Q: What chemical problem does this site on the Escherichia coli DUF1795 domain-containing protein pose?

A: It mixes greasy side chains on strands and a helix with charged and polar ones. A binder has to cover the former while leaving the latter either water or a partner.

Q: Here is the target: MTVPNRHWNTVSISTDKTIDIRSEDNSVFISAFRLPAGRSADDSLEELKKMQRDNLKDQYNEETFQFHDCNAKHFTCKYQDVLINFDGQQKRTISVYLEDTPRAVGIIALMEPDTADKYRQQAMEIMLSAKNTVK
And the starting antibody Fv, numbered sequentially along each chain: VH: QVQLVQSGAEVKKPGASVKVSCKASGYISTNYFIHWVRQAPGQGLEWMGYIHFIHGFKKYNEKFRGKATMTSDTSASTAYMELSSLRSDDTAVYYCARGGLFSGQDTYWGQGTTVTVSS VL: DIVMTQSPSTLSASVGDRVTITCKASQDISEVLAWYQQKPGKAPKLLISDADELESGVPSRFSGSGSGTEFTLTISSLQPDDFATYFCQQGYSTPLTFGQGTKLEIK

Predicted complex (target, then binder):
């Protein structure tokens, strides 16, 4: 999987299964990862929602935390773009799940709310431009 | 290179608390979990729960709810597990491990922290 | 909770032998199973992920197979370094659970 890098640095990856990208000022982080074999993007989406519900409790809202269809360049996808307040911290979190064979791909971007006004669209473009580099 | 270095061995009396640390060195990823696993003497491995290193989202094995408290400090690149109201059957080696949400894939393990609870 | 049952609990073998360790899940876990090796006083080491994916740096004599409820770890020709305890772990559903372990001993 290859992710474009403009005004962004690709950080050395700790494993074959994770790619990390960050903005030049380290205010935005994007992580891409393969999901386990036998799990679809939809299955992973449900597990993410369960984790969010269990931890956010009253802050969780089915309407604002719902996933939407998206058009990734190479994949069918769904995404969520939410502001999460947890443990005294506030983060804009964008999650994209790409349907791929044999493994679906998850991509998560984290940014401070103020940073999101500047970088949100660029981060989304990077995530939706993902492609499989194994061919 | 990622390494997980845990705090040193602890000897505690029943009723005390202990806080085990797990410091990550090397590369910092924004999307990984720290899992805690215990191994009582001569026994198998038992999953205690996970914490998402950046968000702090947690899941506890129900067996350890109320016993264990997991936290993280991203500025120190450290995850913690506190065990309260210690009993002699809490004597074990406690491991931290880096992994994914769904499995132990991509796993680096700490060296383990021996907690001994004796009167 | 998904119960993982390993067999045998203890296996005696000689250098050069082919050995197989089995792990059975109490429900379908698809392919979401890992195998670990543990030596005394050491942390577990991941050998195989997703039932059959060999981790980087793990010798090719190790292999895994299976899907659903039955999984195997095979060592094609035992080496002295392979005598250890082996655990399977399901990653399909929390709580994540391990098999009880298989101690592989020198004959």
């Amino acid at each position: 999987m290859t992710v474009p890098n403009r005004h962004w640095n690709t950080v050395s990856i700790s494993t074959d299964k994770t790619i990390d990208i960050r903005s030049e000022d380290n205010s935005v982080f994007i992580s891409a990862f393969r999901l386990p074999a036998g799990r679809s993007a939809d299955d992973s989406l449900e597990e993410l929602k369960k984790m969010q519900r269990d931890n956010l409790k009253d802050q969780y809202n089915e309407e604002t935390f719902q996933f939407h269809d998206c058009n990734a360049k190479h994949f069918t996808c769904k995404y969520q773009d939410v502001l999460i307040n947890f443990d005294g911290q506030q983060k804009r979190t964008i999650s994209v799940y790409l349907e791929d064979t044999p493994r679906a791909v998850g991509i998560i971007a984290l940014m401070e709310p103020d940073t999101a006004d500047k970088y949100r669209q660029q981060a989304m473009e990077i995530m939706l431009s993902a492609k499989n580099t194994v061919k | 290179q990622v390494q997980l270095v845990q705090s040193g061995a602890e000897v505690k009396k029943p009723g005390a608390s202990v806080k085990v640390s797990c410091k990550a060195s090397g590369y910092i990823s924004t999307n990984y979990f720290i899992h805690w696993v215990r191994q009582a003497p001569g026994q198998g491995l038992e999953w205690m729960g996970y914490i998402h290193f950046i968000h702090g989202f947690k899941k506890y094995n129900e067996k350890f709810r109320g016993k264990a408290t997991m936290t993280s400090d991203t500025s120190a690149s450290t995850a913690y597990m506190e065990l309260s109201s210690l009993r002699s059957d809490d004597t074990a080696v406690y491991y931290c491990a880096r992994g994914g949400l769904f499995s132990g894939q991509d796993t680096y393990w700490g060296q383990g922290t021996t907690v001994t609870v004796s009167s | 909770d998904i119960v993982m049952t390993q067999s045998p609990s203890t296996l005696s073998a000689s250098v050069g032998d082919r050995v197989t360790i089995t792990c059975k899940a109490s429900q379908d876990i698809s392919e979401v199973l890992a195998w670990y090796q543990q030596k005394p006083g050491k942390a577990p080491k991941l050998l195989i992920s997703d039932a059959d994916e060999l981790e980087s740096g793990v010798p090719s004599r190790f292999s895994g197979s299976g899907s659903g409820t039955e999984f195997t770890l095979t060592i094609s020709s035992l080496q002295p370094d392979d005598f250890a305890t082996y655990f399977c772990q399901q990653g399909y559903s929390t709580p994540l659970t391990f098999g009880q372990g298989t101690k592989l001993e020198i004959k």
What is the evidence?

A: Structures and outcomes alike are computed, and nothing is measured. Each mutant is compared with the baseline, the best design so far.

Q: Heavy F57, in CDR-H2, rests against target M51, N55, L56, I84 and F86. With F57L, would the complex be more or less stable?

A: Far less stable, by prediction. No reliable pose emerges, but leucine may cover this largely hydrophobic patch less fully than the ring.

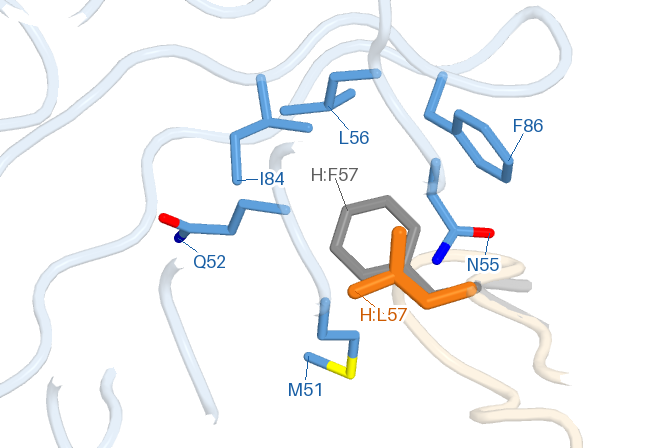
Heavy F57L is overlaid on the baseline pose near target M51 and F86, with the old side chain gray, the new orange and target residues blue. Each close-up shows one of several predicted models, with close polar atoms joined by dashes; the text counts only contacts that most of the models share.

Q: Would one anticipate weaker binding from heavy F57T, at the same patch?

A: Yes, much weaker binding is expected, again without a dependable pose. Small, polar threonine probably replaces little of the ring's surface.

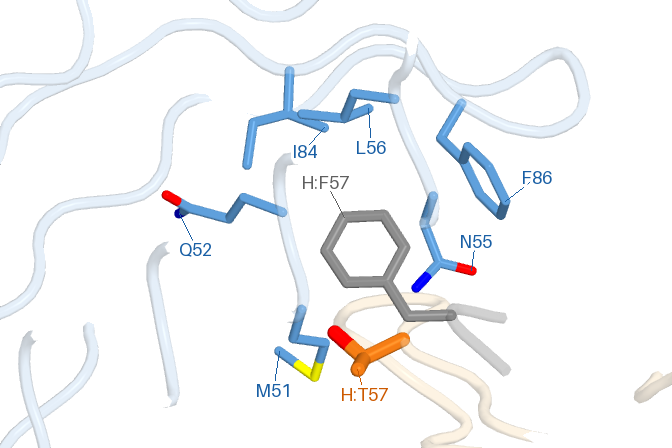
Heavy F57T is overlaid on the baseline pose near target N55 and F86.

Q: How does heavy F57I look?

A: Very poor in the prediction. The pose changes, and isoleucine finds no lasting contact, suggesting that shape matters here as well as greasiness.

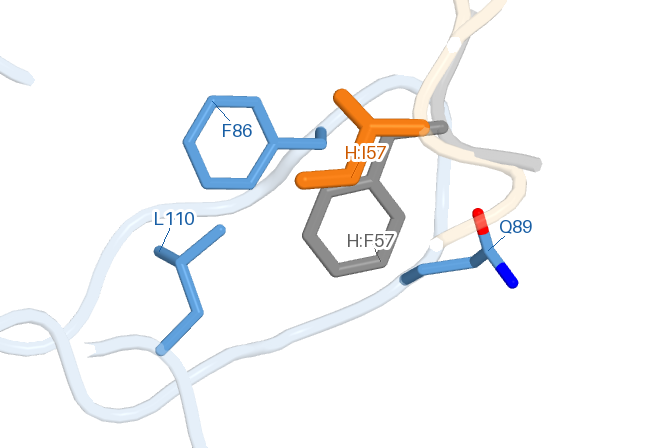
Heavy F57I appears near target F86, Q89 and L110, with the baseline overlaid on the new pose.

Q: Light S93, in CDR-L3, has no steady target contact. What is the net effect of S93Y?

A: A large predicted loss, with no trustworthy pose. Tyrosine might crowd the loop, but the contacts offer no explanation.

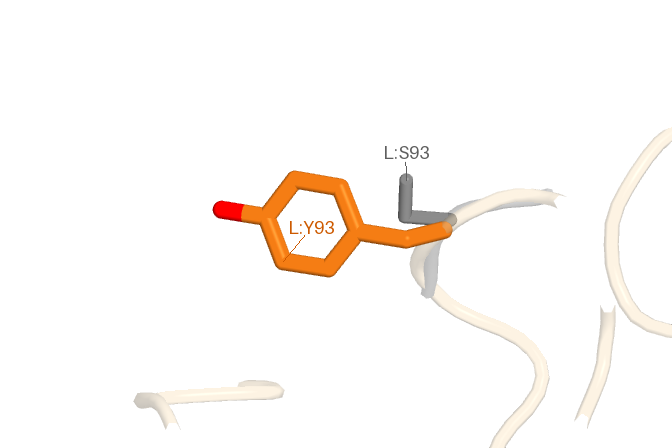
Light S93Y is overlaid on the baseline pose, with no target residue close enough to draw.

Q: Heavy T30, in CDR-H1, touches target F29 and hydrogen-bonds to target S31. Would T30A bind any differently?

A: Yes, more strongly in the model, and it becomes the baseline. Alanine keeps target F29, adds I108 and L110, and bonds to S31 through its backbone. Heavy Y27 also meets target V11, and light S30 bonds to the target A37 backbone. A smaller side chain may let the loop settle against the hydrophobic strands.

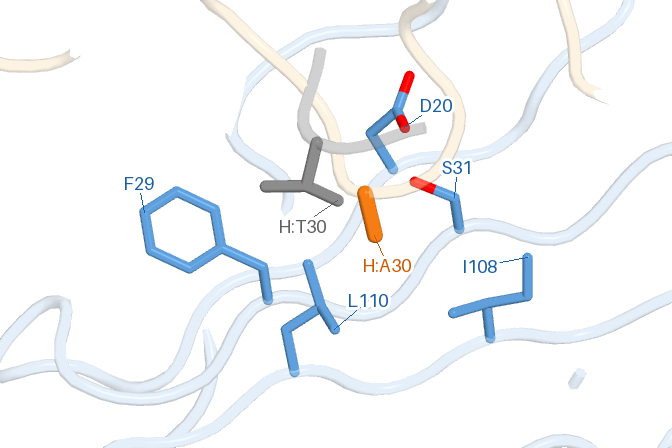
Heavy T30A is shown with target F29, S31, I108 and L110.

Q: Heavy H55, in CDR-H2, leans on target L110. Does H55L reduce affinity?

A: No, it raises predicted affinity and is carried forward. Leucine touches both target L110 and K91, plausibly suiting the leucine and the lysine's hydrocarbon stem better than polar histidine does.

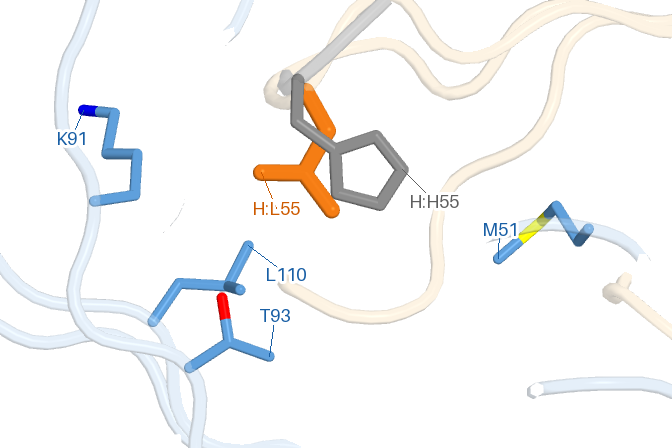
Heavy H55L is shown with target K91 and L110.

Q: Heavy F57 now touches target Q52 as well as its earlier partners. What does F57T do to the stability of this complex?

A: It is predicted to lower it. Threonine keeps only target N55 and F86, and heavy F33 loses target M51, so reduced packing is the likely cost.

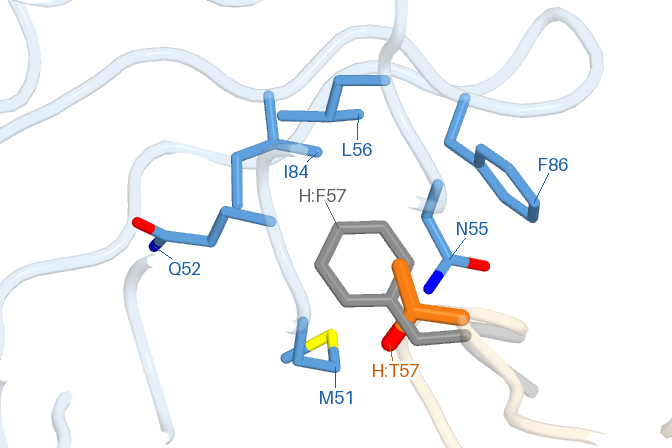
Heavy F57T is shown with target M51, N55 and F86.

Q: Heavy F102, in CDR-H3, lies against target L35, P36, S44 and E47. Should F102Y bind less well?

A: No, comparable binding is expected, and the baseline stays. Tyrosine touches target P36, R39 and E47, while light E53 loses its salt bridge to target K17. The hydroxyl apparently finds no partner.

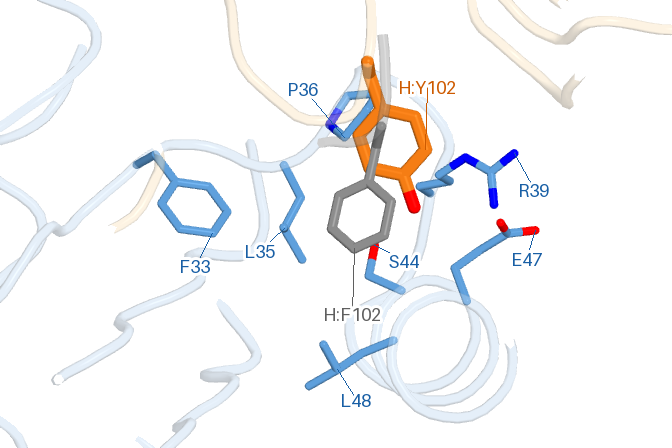
Heavy F102Y is shown with target P36, R39 and E47.

Q: Heavy R98, in CDR-H3, grazes target I13. How does R98K look?

A: Unremarkable, with predicted binding about unchanged, so it is not kept. Lysine makes no steady contact, though light Y92 gains packing with target R39. Retaining the charge at a peripheral position probably disturbs little.

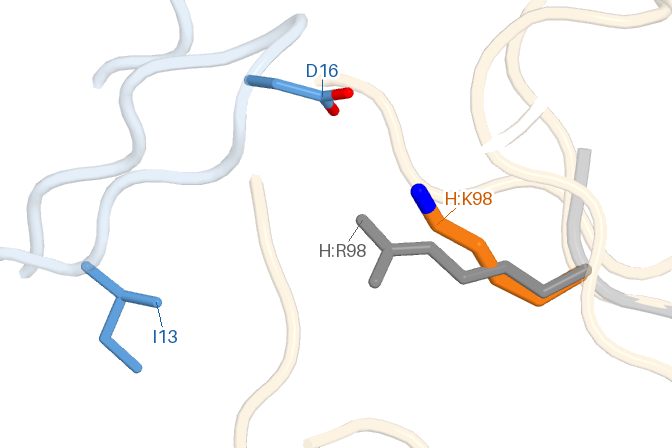
Heavy R98K is shown with target I13 and D16.

Q: Heavy I54, in CDR-H2, contacts target L110. What is the net effect of I54Q?

A: Essentially none is predicted, and isoleucine stays. Glutamine still reaches target L110, perhaps with its methylene groups, while the bridge from light E53 to target K17 drops out.

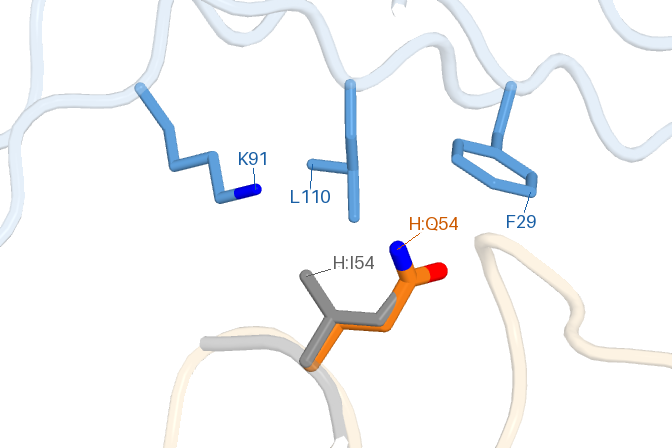
Heavy I54Q is shown with target F29, K91 and L110.

Q: Light Y92, in CDR-L3, hydrogen-bonds through its backbone to target R39. Would Y92F bind differently?

A: Hardly, by prediction, so the baseline holds. That bond survives, presumably because it needs no hydroxyl. Heavy I54 gains a backbone bond to target Q89, and light E53 loses target K17.

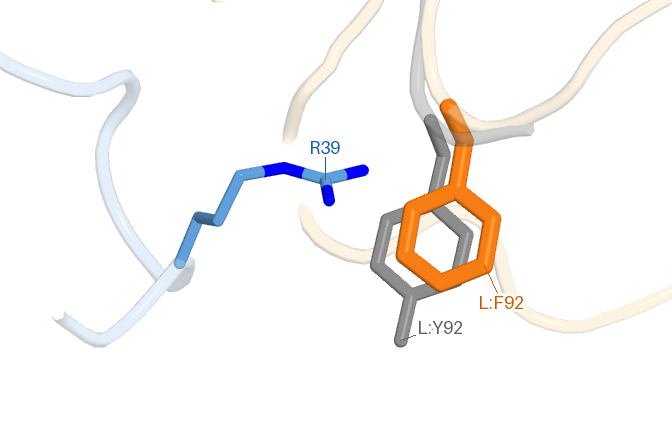
Light Y92F is shown with target R39.

Q: Back at heavy F57 and its patch around target M51 and F86, does F57E reduce affinity?

A: Yes, predicted affinity falls sharply, and the pose is uncertain. Burying a carboxylate among hydrophobic groups is probably costly.

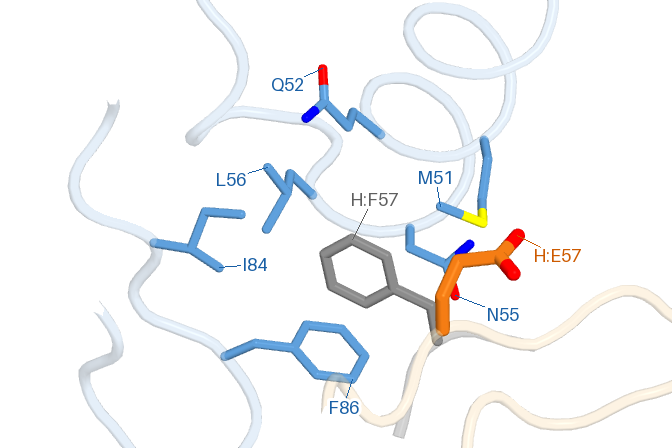
Heavy F57E is overlaid on the baseline pose near target M51, L56 and F86.

Q: Take heavy F53L, F57L, G104L and T107V together. F57 covers its usual patch, T107 brushes target T15, and F53 and G104 have no steady contact. More stable or less?

A: About equally stable in the model, so none is kept. Heavy L57 holds target M51, N55 and F86, while the other three make no lasting contact. Heavy L101 gains target L48, and heavy I54 bonds to target Q89. Heavy Y27, heavy F33 and light E53 lose target I13, M51 and K17, respectively. Leucine at 57 is thus tolerable here, though whether its companions or the newer baseline compensate is unresolved.

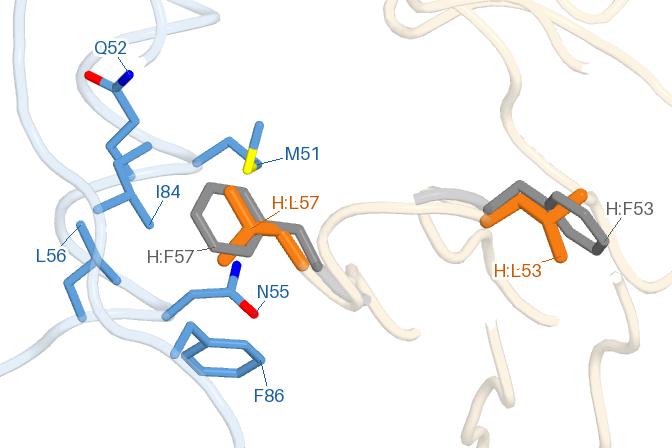
Heavy F57L and F53L are shown with target M51, N55 and F86.

Q: Next come heavy I28Y, A30F and K58Q with light S30N. Heavy I28 and A30 touch target F29, and A30 also reaches target I108 and L110. The heavy K58 backbone bonds to target N55, and light S30 to the target A37 backbone. Would one anticipate weaker binding?

A: Yes, weaker binding is predicted. Heavy Y28 packs and bonds with target R22, and heavy Q58 keeps its bond, but heavy F30 has no steady contact and light N30 only skims target G38. Heavy Y27, heavy N31 and light E53 lose target D20, F33 and K17, respectively. Phenylalanine may be too bulky for alanine's niche, though no mutant isolates it.

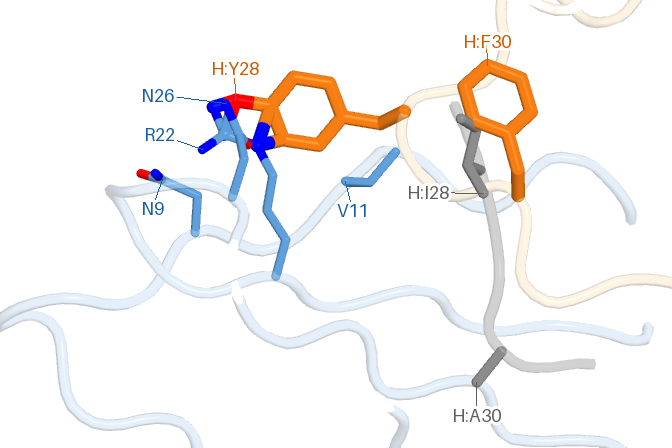
Heavy A30F and I28Y appear near target V11 and R22, with the baseline overlaid on the new pose.

Q: Now heavy Y50K, F102Y and Q105P with light Y92F. Heavy Y50 touches target M51, heavy F102 sits by target L35, P36, S44 and E47, heavy Q105 has no steady contact, and light Y92 bonds to target R39. How does that look?

A: Promising: predicted binding improves, and all four enter the baseline. Heavy Y102 keeps the old ring's partners, adds target F33 and Y97, and hydrogen-bonds to target Y97 and the S44 backbone. Heavy K50 only grazes target M51, heavy P105 makes no steady contact, and light F92 keeps its bond. Heavy Y27 gains bonds to the target I21 and R22 backbones, while light E55 loses target K17. Neither F102Y nor Y92F helps alone, so Y50K or Q105P may help seat the tyrosine, but the credit belongs to the set.

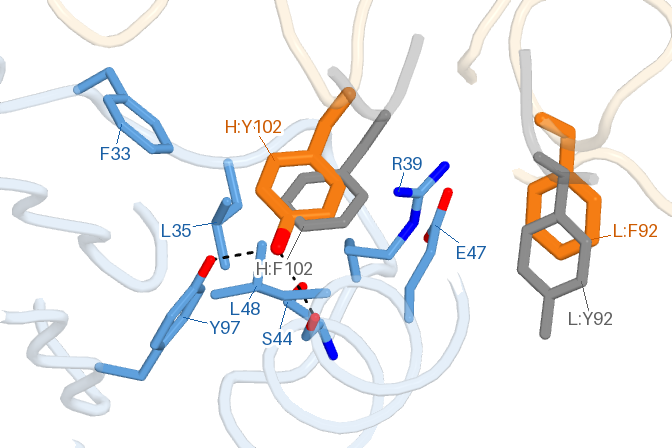
Heavy F102Y and light Y92F are shown with target F33, R39, S44 and Y97.

Q: Light E31, in CDR-L1, rests on target A37. What is the net effect of E31D?

A: No real change is predicted, so glutamate stays. Aspartate forms a salt bridge with target R103 as light E53 loses its own, which looks like a trade. Light V32 also loses target P36, and heavy Y27 its bond to target R22.

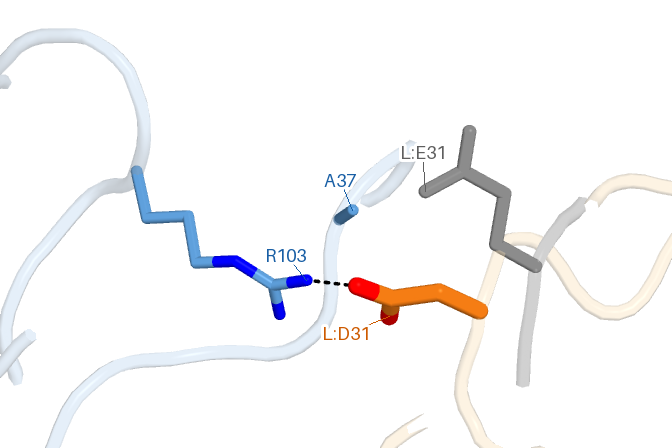
Light E31D is shown with target A37 and R103.

Q: Which design ranks best overall?

A: The one with heavy T30A, Y50K, H55L, F102Y and Q105P plus light Y92F. It is predicted to bind far better than the start, with a confidently modelled interface: VH: QVQLVQSGAEVKKPGASVKVSCKASGYISANYFIHWVRQAPGQGLEWMGKIHFILGFKKYNEKFRGKATMTSDTSASTAYMELSSLRSDDTAVYYCARGGLYSGPDTYWGQGTTVTVSS VL: DIVMTQSPSTLSASVGDRVTITCKASQDISEVLAWYQQKPGKAPKLLISDADELESGVPSRFSGSGSGTEFTLTISSLQPDDFATYFCQQGFSTPLTFGQGTKLEIK

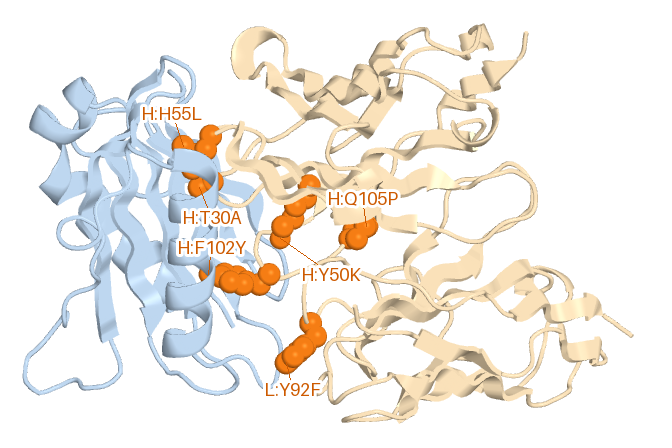
The whole complex shows the target in pale blue and the binder in pale orange, with side chains that differ from the start as orange spheres.

Q: So what does this target want from a binder?

A: The predictions favor phenylalanine at heavy 57 over target M51 and F86, small alanine at heavy 30 against the strands, and leucine at heavy 55 beside target L110. They favor tyrosine at heavy 102, bonded to target S44 and Y97, when its companion substitutions are present. Around these, heavy Y27 bonds to the target backbone, and acidic light D50 and E53 pair with target K17 and R103. They disfavor threonine, isoleucine or glutamate at heavy 57, where leucine depends on context, along with tyrosine at light 93 and, less certainly, bulk at heavy 30.